The target is a GIY-YIG domain-containing protein from Bacteroidota: MKFYYVYILKCSDGLTNTGITNDISRRLEEHQKGLNKSSFTYKRRPVELIFHQEFNDVKQAIYFEKKVKKWSAKKKYALANGNFDLIQILAECRNASHSNFKPEY

The starting minibinder, 77 residues long, is: QRELERRIEEQLRRMENLFADDEFSRDAFRAFRARRARGESLEAALRAALARLESGPPGPFTGFFQDQFRRYLRLLQ

Here is the predicted structure of the unmutated complex.
């Protein structure tokens, strides 16, 4: 079974890069090391992986990426914050039993 | 448990707003809200929304929403 990932990178200047890969770790390393001097991220390193979504159908991954690629950086950040919220929800539920934590969401 | 449910519901509202122009997911979010307005559990409302995604035509974000709704359902168990 083959998996595909649509990802969003935050660049050093705050701009975003959206792409598709079958190996997130390798692709992130390629961007960070600057292996492609003509890439959008080359002059904008370091980069940060802020979002990814797994697909088992490459056509669905392409469809998702085409729609998201056209979004503003602000909208892409909103998507990224939503994807990280699952981990934050778990942490906040544990903290809410013992703390004054107030979520930003 | 109540804090978990409150956070999940807040995230669903944020998703609905973020994807407001996606016609393929509109019916699922509407079904979710309708069931919650009738006092049904968060789990039941999520299952209704998931069923609407599965029965409708697939859009660019259908798989994303299915994954998110399934994750929330797992957290509620």
């Amino acid at each position: 079974m083959k998996f595909y990932y649509v990802y969003i990178l935050k660049c050093s200047d705050g701009l975003t890069n959206t792409g598709i890969t079958n190996d997130i770790s390798r692709r992130l390393e390629e961007h960070q090391k600057g292996l492609n001097k003509s890439s959008f991220t080359y002059k904008r390193r370091p980069v940060e992986l802020i979002f990814h979504q797994e697909f088992n159908d490459v056509k669905q991954a392409i469809y998702f990426e085409k729609k998201v690629k056209k979004w503003s950086a602000k909208k892409k950040y909103a998507l990224a914050n939503g994807n990280f919220d699952l981990i934050q929800i778990l942490a906040e539920c544990r903290n809410a039993s013992h703390s004054n934590f107030k979520p930003e969401y | 448990q109540r804090e978990l449910e409150r956070r999940i519901e807040e995230q669903l509202r944020r998703m609905e707003n973020l994807f407001a122009d996606d016609e393929f997911s509109r019916d699922a979010f509407r079904a979710f809200r309708a069931r919650r307005a009738r006092g049904e559990s968060l789990e039941a409302a999520l299952r209704a929304a998931l069923a609407r995604l599965e029965s409708g035509p697939p859009g660019p974000f259908t798989g994303f929403f299915q994954d998110q709704f399934r994750r929330y359902l797992r957290l509620l168990q």

Every gain or loss in binding described here is a computer model's judgment of a predicted structure, and neither is measured.

## Candidate 1

What does p.Asp27Glu/p.Arg33Glu/p.Gly63Val do to the starting binder?

Predicted affinity rises sharply. In the binder's helix 4, Gly63 makes no lasting contact, whereas valine rests against target Phe55 and Gln60. Positions 27 and 33, in helix 2, stay out of the interface. Valine's added nonpolar contact is the likeliest explanation, though it is not tested alone. All three changes carry forward into the parent sequence, the best design so far.

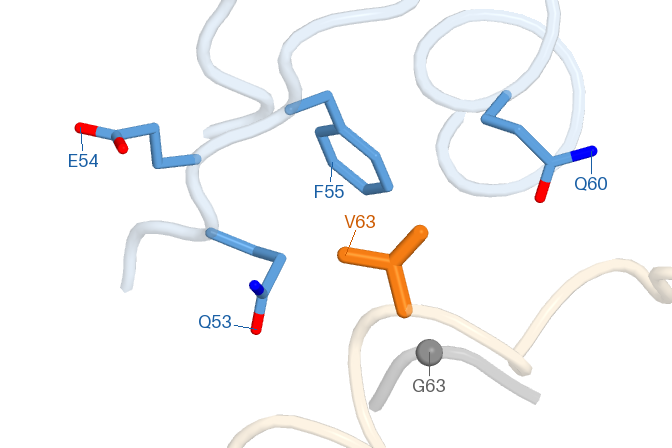
The p.Gly63Val site, with the old residue gray, the new one orange, and target residues including Phe55 and Gln60 blue. Here and below, any dashes link polar atoms that lie close in one sampled model; some don't hold up in repeat predictions, and the text doesn't count them.

## Candidate 2

How does p.Leu18Phe/p.Pro60Ala/p.Val63Pro fare?

It ranks lower than the parent sequence and is dropped. In helix 1, Phe18 keeps leucine's packing partners and adds target Trp71, but the backbone hydrogen bond to target Lys75 disappears, and neighboring Phe19 loses target Trp71 and Leu79. Positions 60 and 63 keep their partners. The ring may crowd its neighbor, and proline may strain helix 4.

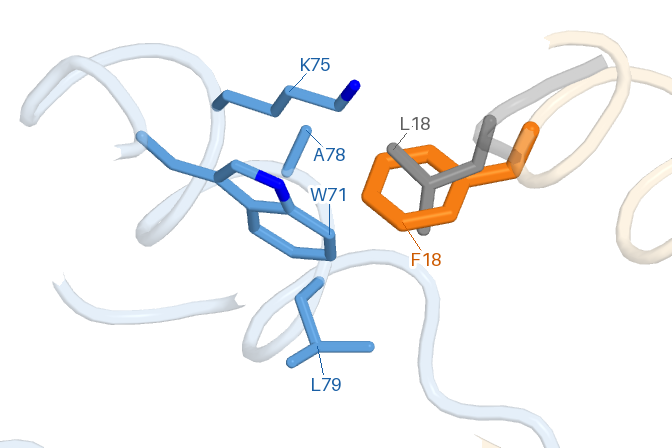
The p.Leu18Phe change beside target Trp71, Lys75, Ala78 and Leu79.

## Candidate 3

What follows from p.Gln11Lys/p.Pro60Asp/p.Asp67Asn?

Computed binding goes down steeply, despite new salt bridges from binder Lys11 to target Glu92 and from binder Asp60 to target Lys67. In helix 4, Asn67 loses the hydrogen bond that aspartate makes with target Gln53, and Tyr72 leaves target Leu86. Charge pairs near water often yield little, and may not repay these losses.

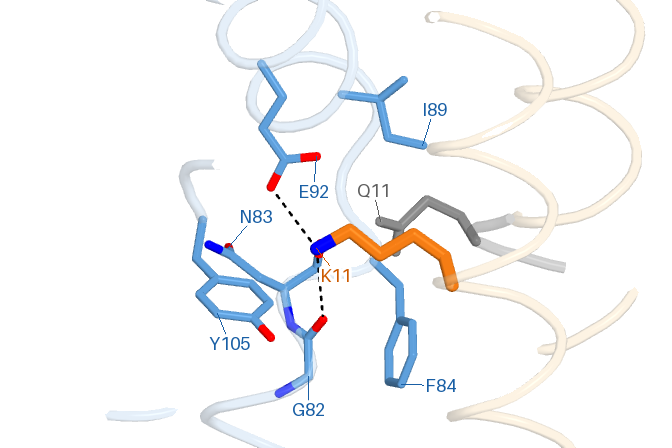
The p.Gln11Lys change with target Gly82, Asn83, Phe84, Ile89 and Glu92.

## Candidate 4

Where does p.Leu18Asp/p.Phe64Tyr/p.Leu75Pro leave the design?

Predicted affinity falls. Binder Asp18 retains the backbone hydrogen bond but gives up leucine's packing against target Lys75, Ala78 and Leu79, a largely nonpolar surface that probably suits a carboxylate poorly. In helix 4, Tyr64 loses target Phe84, while Pro75, a potential helix breaker, trades target Leu86 for Leu90.

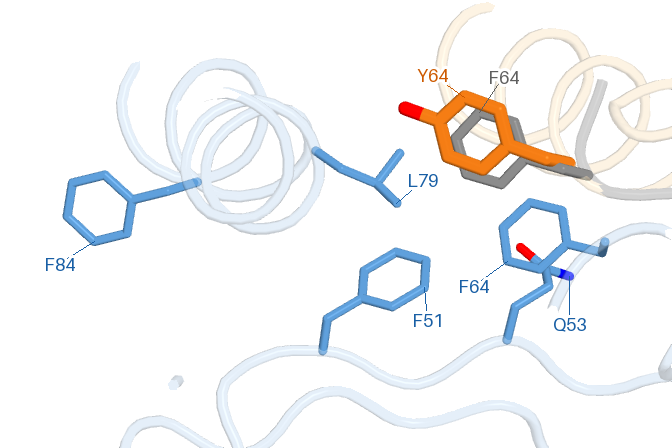
The binder's p.Phe64Tyr among target Phe51, Gln53, Phe64, Leu79 and Phe84.

## Candidate 5

What does the model make of p.Pro58Leu/p.Pro60Leu/p.Arg71Ile?

It ranks far lower. In the parent sequence, loop residue Pro60 lies against target Tyr63 and Lys67, while binder Pro58 and Arg71 only graze the target. The candidate cannot be placed reliably, so its contacts are unknown. Removing two prolines together may loosen the loop.

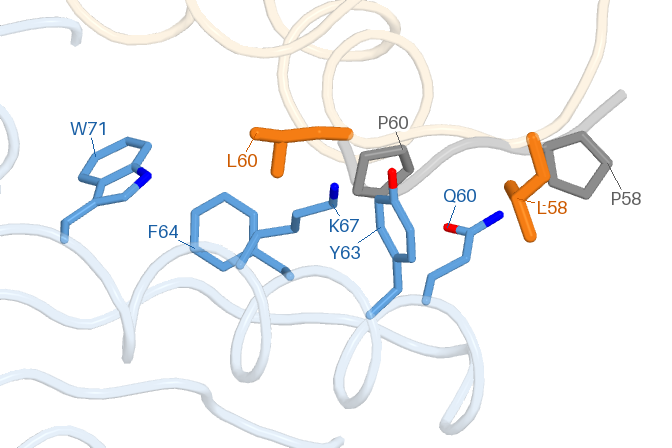
The p.Pro60Leu/p.Pro58Leu changes near target Gln60, Tyr63 and Lys67.

## Candidate 6

How does p.Glu9Asp/p.Ala31Arg/p.Pro60Ala compare?

Computed binding goes up, and this becomes the parent sequence. Binder Ala60 touches target Tyr63 and Lys67 as proline does, and positions 9 and 31 remain outside the interface. Binder Leu18 gains target Trp71, while binder Phe19 and Phe64 lose target Leu79 and Phe64, respectively. These small exchanges do not clearly explain the gain.

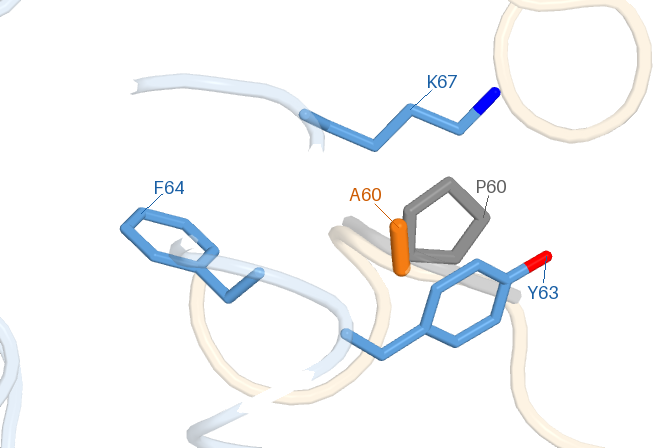
The p.Pro60Ala change beside target Tyr63, Phe64 and Lys67.

## Candidate 7

What happens with p.Glu3Asp/p.Arg7Glu/p.Asp21Glu?

Predicted affinity holds about level, and the parent sequence stays. Binder position 3 still only brushes target Cys93, and Glu21 preserves the loop's salt bridge to target Lys75. In helix 1, Glu7 keeps target Ile89 but loses Cys93, suggesting that this edge tolerates even a reversed charge.

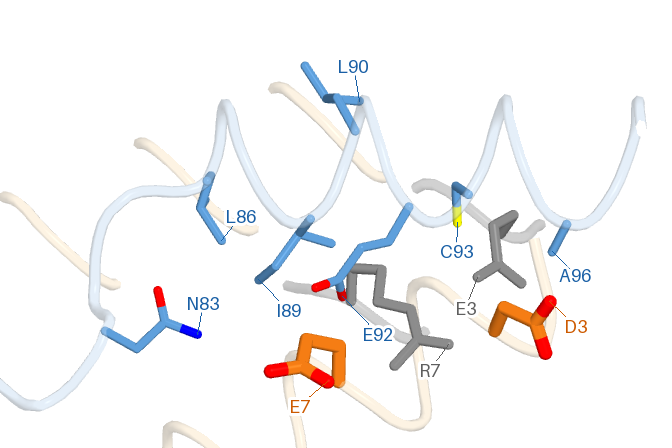
The p.Arg7Glu/p.Glu3Asp changes near target Ile89, Glu92 and Cys93.

## Candidate 8

What is the effect of p.Arg7Leu/p.Glu27Asp/p.Val63Pro?

The combination is expected to reduce affinity. Binder Leu7 keeps target Ile89 and loses Cys93, a loss tolerated in candidate 7, and Asp27 stays clear of the target. Binder Pro63 keeps target Phe55 and adds Gln60, so the contacts offer little explanation. Proline's constrained backbone may suit this part of helix 4 less well than valine.

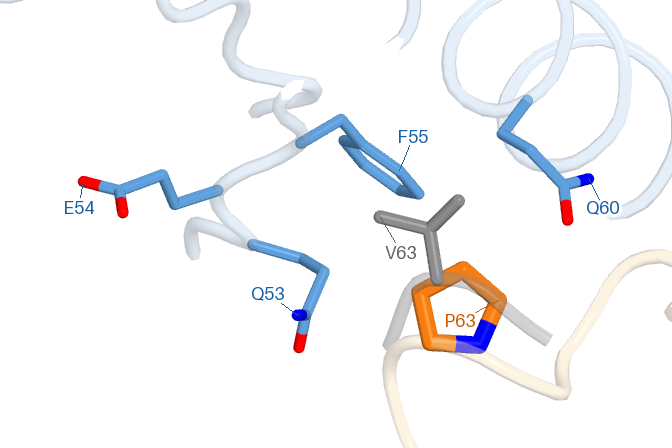
The p.Val63Pro change facing target Phe55 and Gln60.

## Candidate 9

How does the binder respond to p.Leu4Tyr/p.Phe61Tyr/p.Asp67Thr?

By the model, it is much less likely to bind. Binder Tyr4 newly reaches target Ile89, Glu92 and Cys93, and Thr67 keeps the hydrogen bond to target Gln53. However, loop residue Tyr61 loses target Trp71, the binder shifts, and its salt bridge to target Lys75 breaks. Either tyrosine could be pushing the binder out of place.

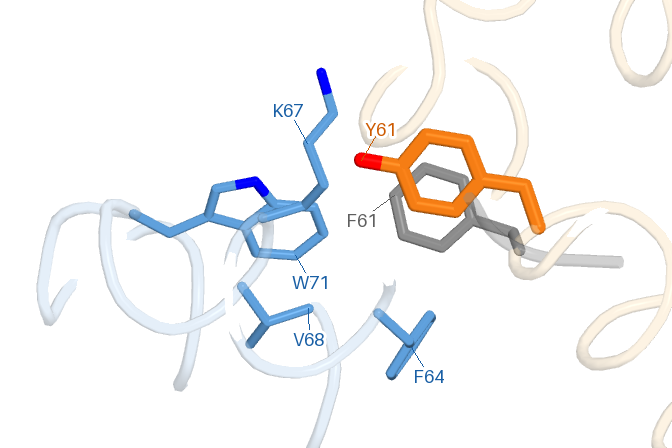
The p.Phe61Tyr change with target Phe64, Lys67, Val68 and Trp71.

## Candidate 10

What comes of p.Leu4Lys/p.Ile8Leu/p.Leu18Glu, all in helix 1?

Predicted affinity falls sharply. Binder Leu18 nestles among target Trp71, Lys75, Ala78 and Leu79, but glutamate merely skims Lys75 and loses the backbone hydrogen bond. The binder moves, bringing its Phe19 onto that patch, with Lys4 and Leu8 meeting target Cys93 and Leu86. As in candidate 4, an acid seems a poor substitute for leucine's nonpolar surface.

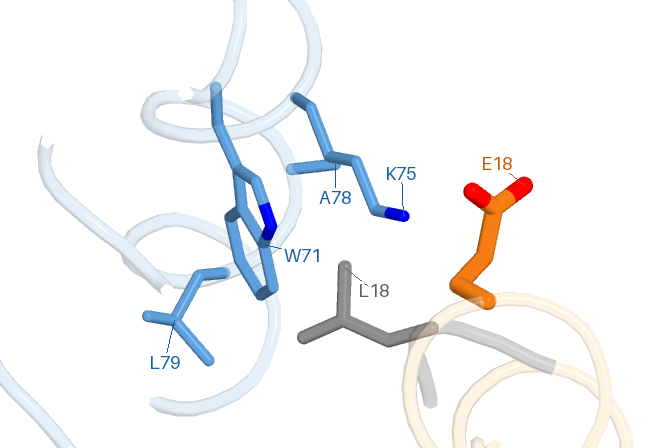
The p.Leu18Glu change beside target Trp71, Lys75, Ala78 and Leu79.

## Candidate 11

Where does p.Leu4Trp/p.Phe19Trp/p.Phe64Tyr rank?

It ranks far lower than the parent sequence. Binder Trp4 picks up target Cys93, but Trp19 loses phenylalanine's contact with target Trp71 and finds no replacement. In helix 4, Tyr64 exchanges target Phe84 for target Phe64, and Leu75 leaves target Leu86. The enlarged aromatics may fit their sites less closely.

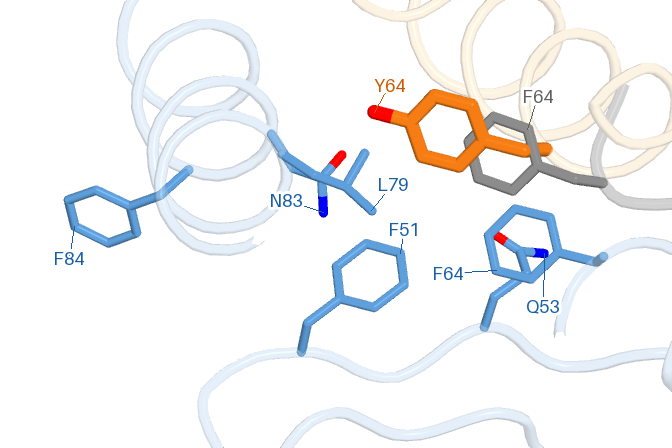
The binder's p.Phe64Tyr with target Phe51, Gln53, Phe64, Leu79 and Phe84.

## Candidate 12

What does p.Leu18Tyr/p.Ala60Met/p.Phe64Val bring?

Computed binding goes down a long way, and no dependable bound arrangement emerges. In the parent sequence, Phe64 spans target Phe51, Gln53, Leu79 and Phe84, a reach valine probably cannot match. Added bulk at binder positions 18 and 60, both already against the target, could also contribute.

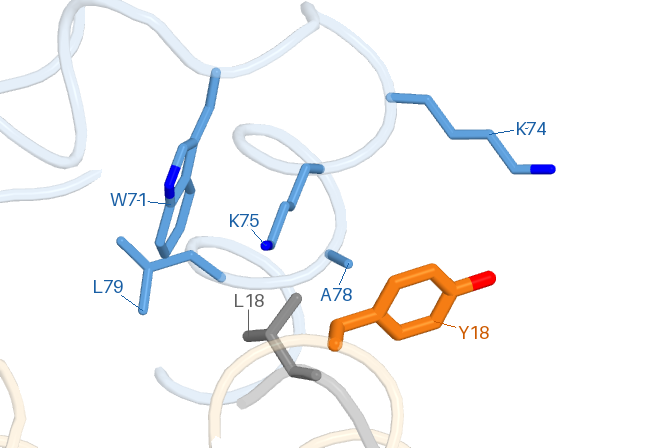
The p.Leu18Tyr change near target Trp71, Lys75, Ala78 and Leu79.

## Candidate 13

How does p.Ile8Met/p.Leu18Phe/p.Ala60Pro turn out?

Predicted affinity falls. Binder Met8 loses a faint contact with target Leu86, and Pro60 keeps alanine's partners. Binder Phe18 adds target Phe84 but, as in candidate 2, lacks the backbone hydrogen bond to target Lys75. The ring may touch more residues while holding the backbone less favorably.

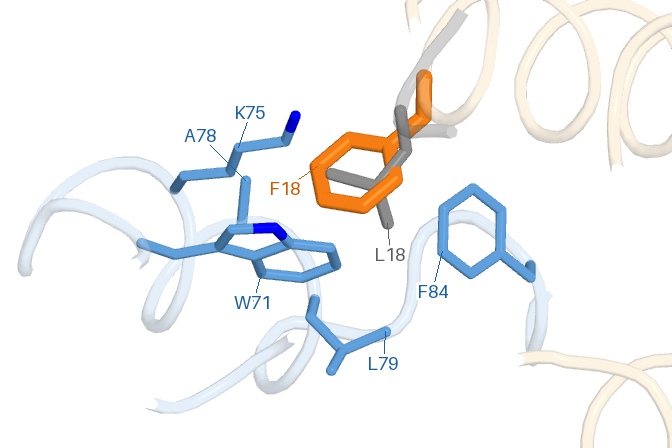
The p.Leu18Phe change among target Trp71, Lys75, Ala78, Leu79 and Phe84.

## Candidate 14

What is predicted for p.Phe61Leu/p.Val63Lys/p.Tyr72Val?

These changes are expected to reduce affinity greatly. Binder Leu61 trades target Trp71 for Tyr63, Lys63 still lies on target Phe55, and Val72 scarcely reaches tyrosine's partner, target Leu86. The binder slides, and its Asp21 switches from target Lys75 to Lys67. The two lost rings may help hold it in register.

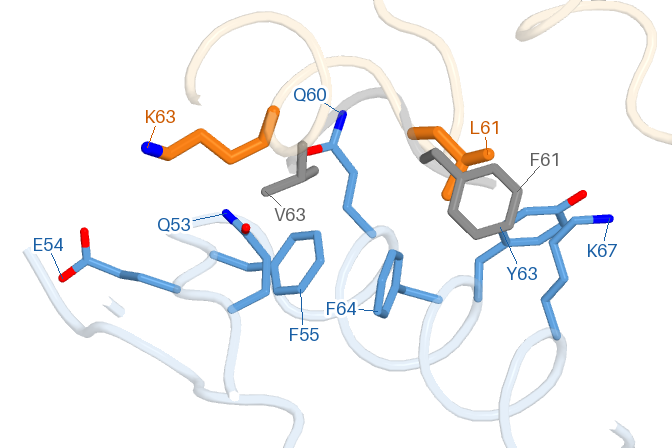
The p.Phe61Leu/p.Val63Lys changes with target Phe55, Tyr63, Phe64 and Lys67.

## Candidate 15

How does p.Asp9Glu/p.Gly59His/p.Val63Ala perform?

It ranks far lower, for reasons the contacts leave unclear. Binder Glu9 stays off the target, His59 only brushes target Gln60, and Ala63 still meets target Phe55. Alanine may cover that ring less fully than valine, or the loop may need glycine's backbone freedom at position 59.

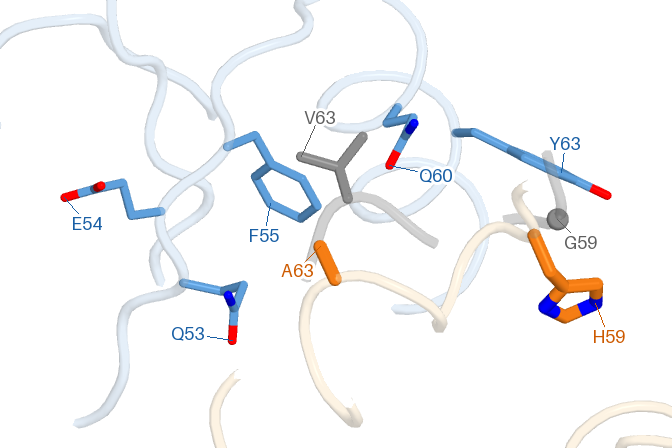
The p.Val63Ala/p.Gly59His changes near target Phe55, Gln60 and Tyr63.

## Candidate 16

What results from p.Phe19Pro/p.Ala60Pro/p.Val63Ala?

The model finds this candidate far less likely to bind and cannot settle on its placement. In the parent sequence, Phe19 touches target Trp71, Ala60 meets target Tyr63 and Lys67, and Val63 covers target Phe55. Proline at 19 removes a ring and could distort the end of helix 1, though its share is not isolated.

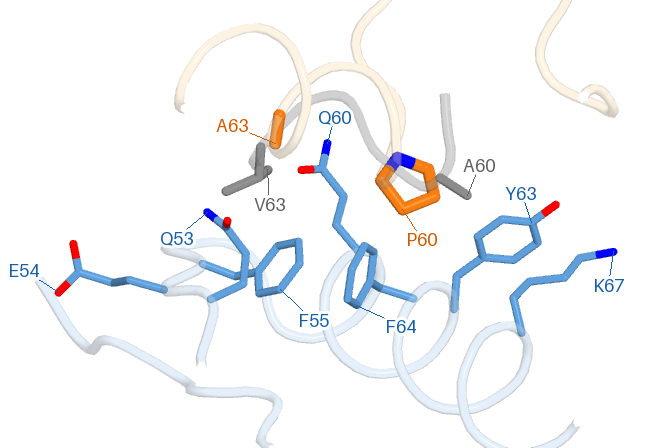
The p.Ala60Pro/p.Val63Ala changes beside target Phe55, Gln60, Tyr63 and Lys67.

## Candidate 17

And what about p.Phe19Leu/p.Gly59His/p.Val63Ala?

Computed binding goes down steeply with little change in contacts: binder Leu19 keeps target Trp71, Ala63 keeps target Phe55, and His59 remains marginal. Candidate 15 shares the last two changes and also suffers heavily, which casts suspicion on that pair without separating them.

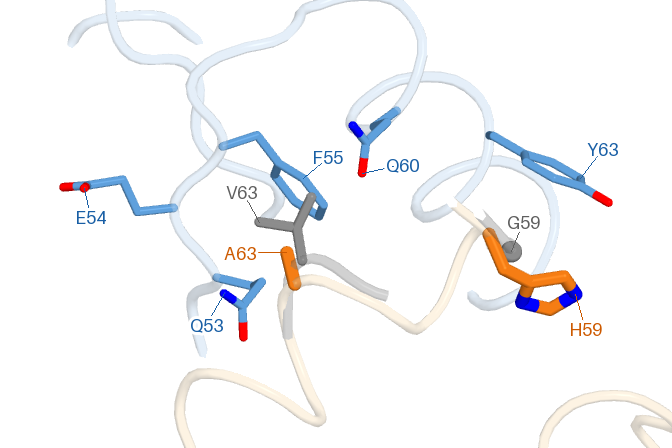
The p.Val63Ala/p.Gly59His changes with target Gln53, Phe55, Gln60 and Tyr63.

## Candidate 18

What difference does p.Ile8Leu/p.Ala60Leu/p.Arg71Lys make?

Predicted affinity falls by a wide margin. Binder Leu8 makes only glancing contacts, Lys71 reaches target Ile87, and Leu60 adds target Phe64. The binder repositions, and its Phe61 loses target Phe64, Lys67 and Trp71. Leucine at 60 may compete for the surface that its aromatic neighbor needs.

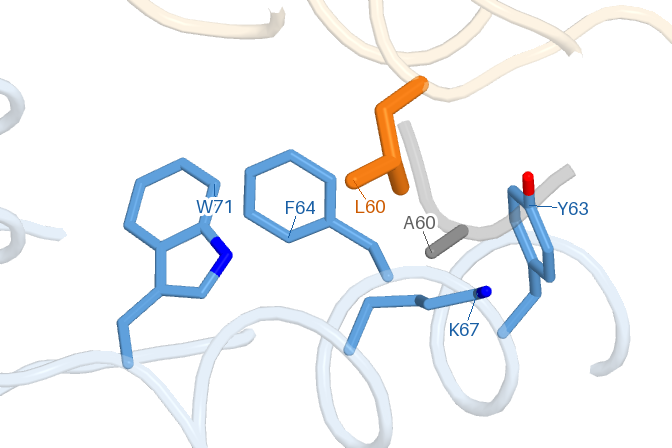
The p.Ala60Leu change near target Tyr63, Phe64, Lys67 and Trp71, with the old binder overlaid on the new pose.

## The design and its interface

Which design ranks highest overall?

Candidate 6 does, far above the start. It carries p.Glu9Asp/p.Asp27Glu/p.Ala31Arg/p.Arg33Glu/p.Pro60Ala/p.Gly63Val, and its interface is predicted with confidence.

Its sequence is: QRELERRIDEQLRRMENLFADDEFSREAFRRFEARRARGESLEAALRAALARLESGPPGAFTVFFQDQFRRYLRLLQ

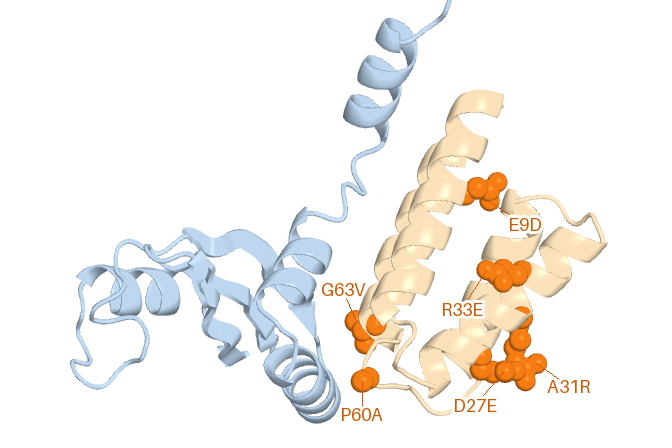
The whole complex, with the target pale blue, the binder pale orange, and side chains that differ from the start as orange spheres.

What does this target want from a binder?

The predictions favor a closely fitted nonpolar core, although each preference is inferred from grouped changes. Binder Leu18 suits the patch formed by target Trp71, Lys75, Ala78 and Leu79 while keeping a backbone hydrogen bond. Phenylalanine is favored at binder positions 19 and 61, against target Trp71, and at 64, against target Phe51, Leu79 and Phe84. Valine is favored at 63, over target Phe55, with glycine at 59 and a compact alanine at 60 in the preceding loop.

Around this core, binder Tyr72 and Leu75 cover target Leu86, binder Asp67 hydrogen bonds to target Gln53, and binder acids at 21 and 22 pair with target Lys75 and Lys67. The predictions favor keeping these contacts and avoiding acids or rings at 18, long side chains at 60, replacements for the core phenylalanines, and new prolines in the helices.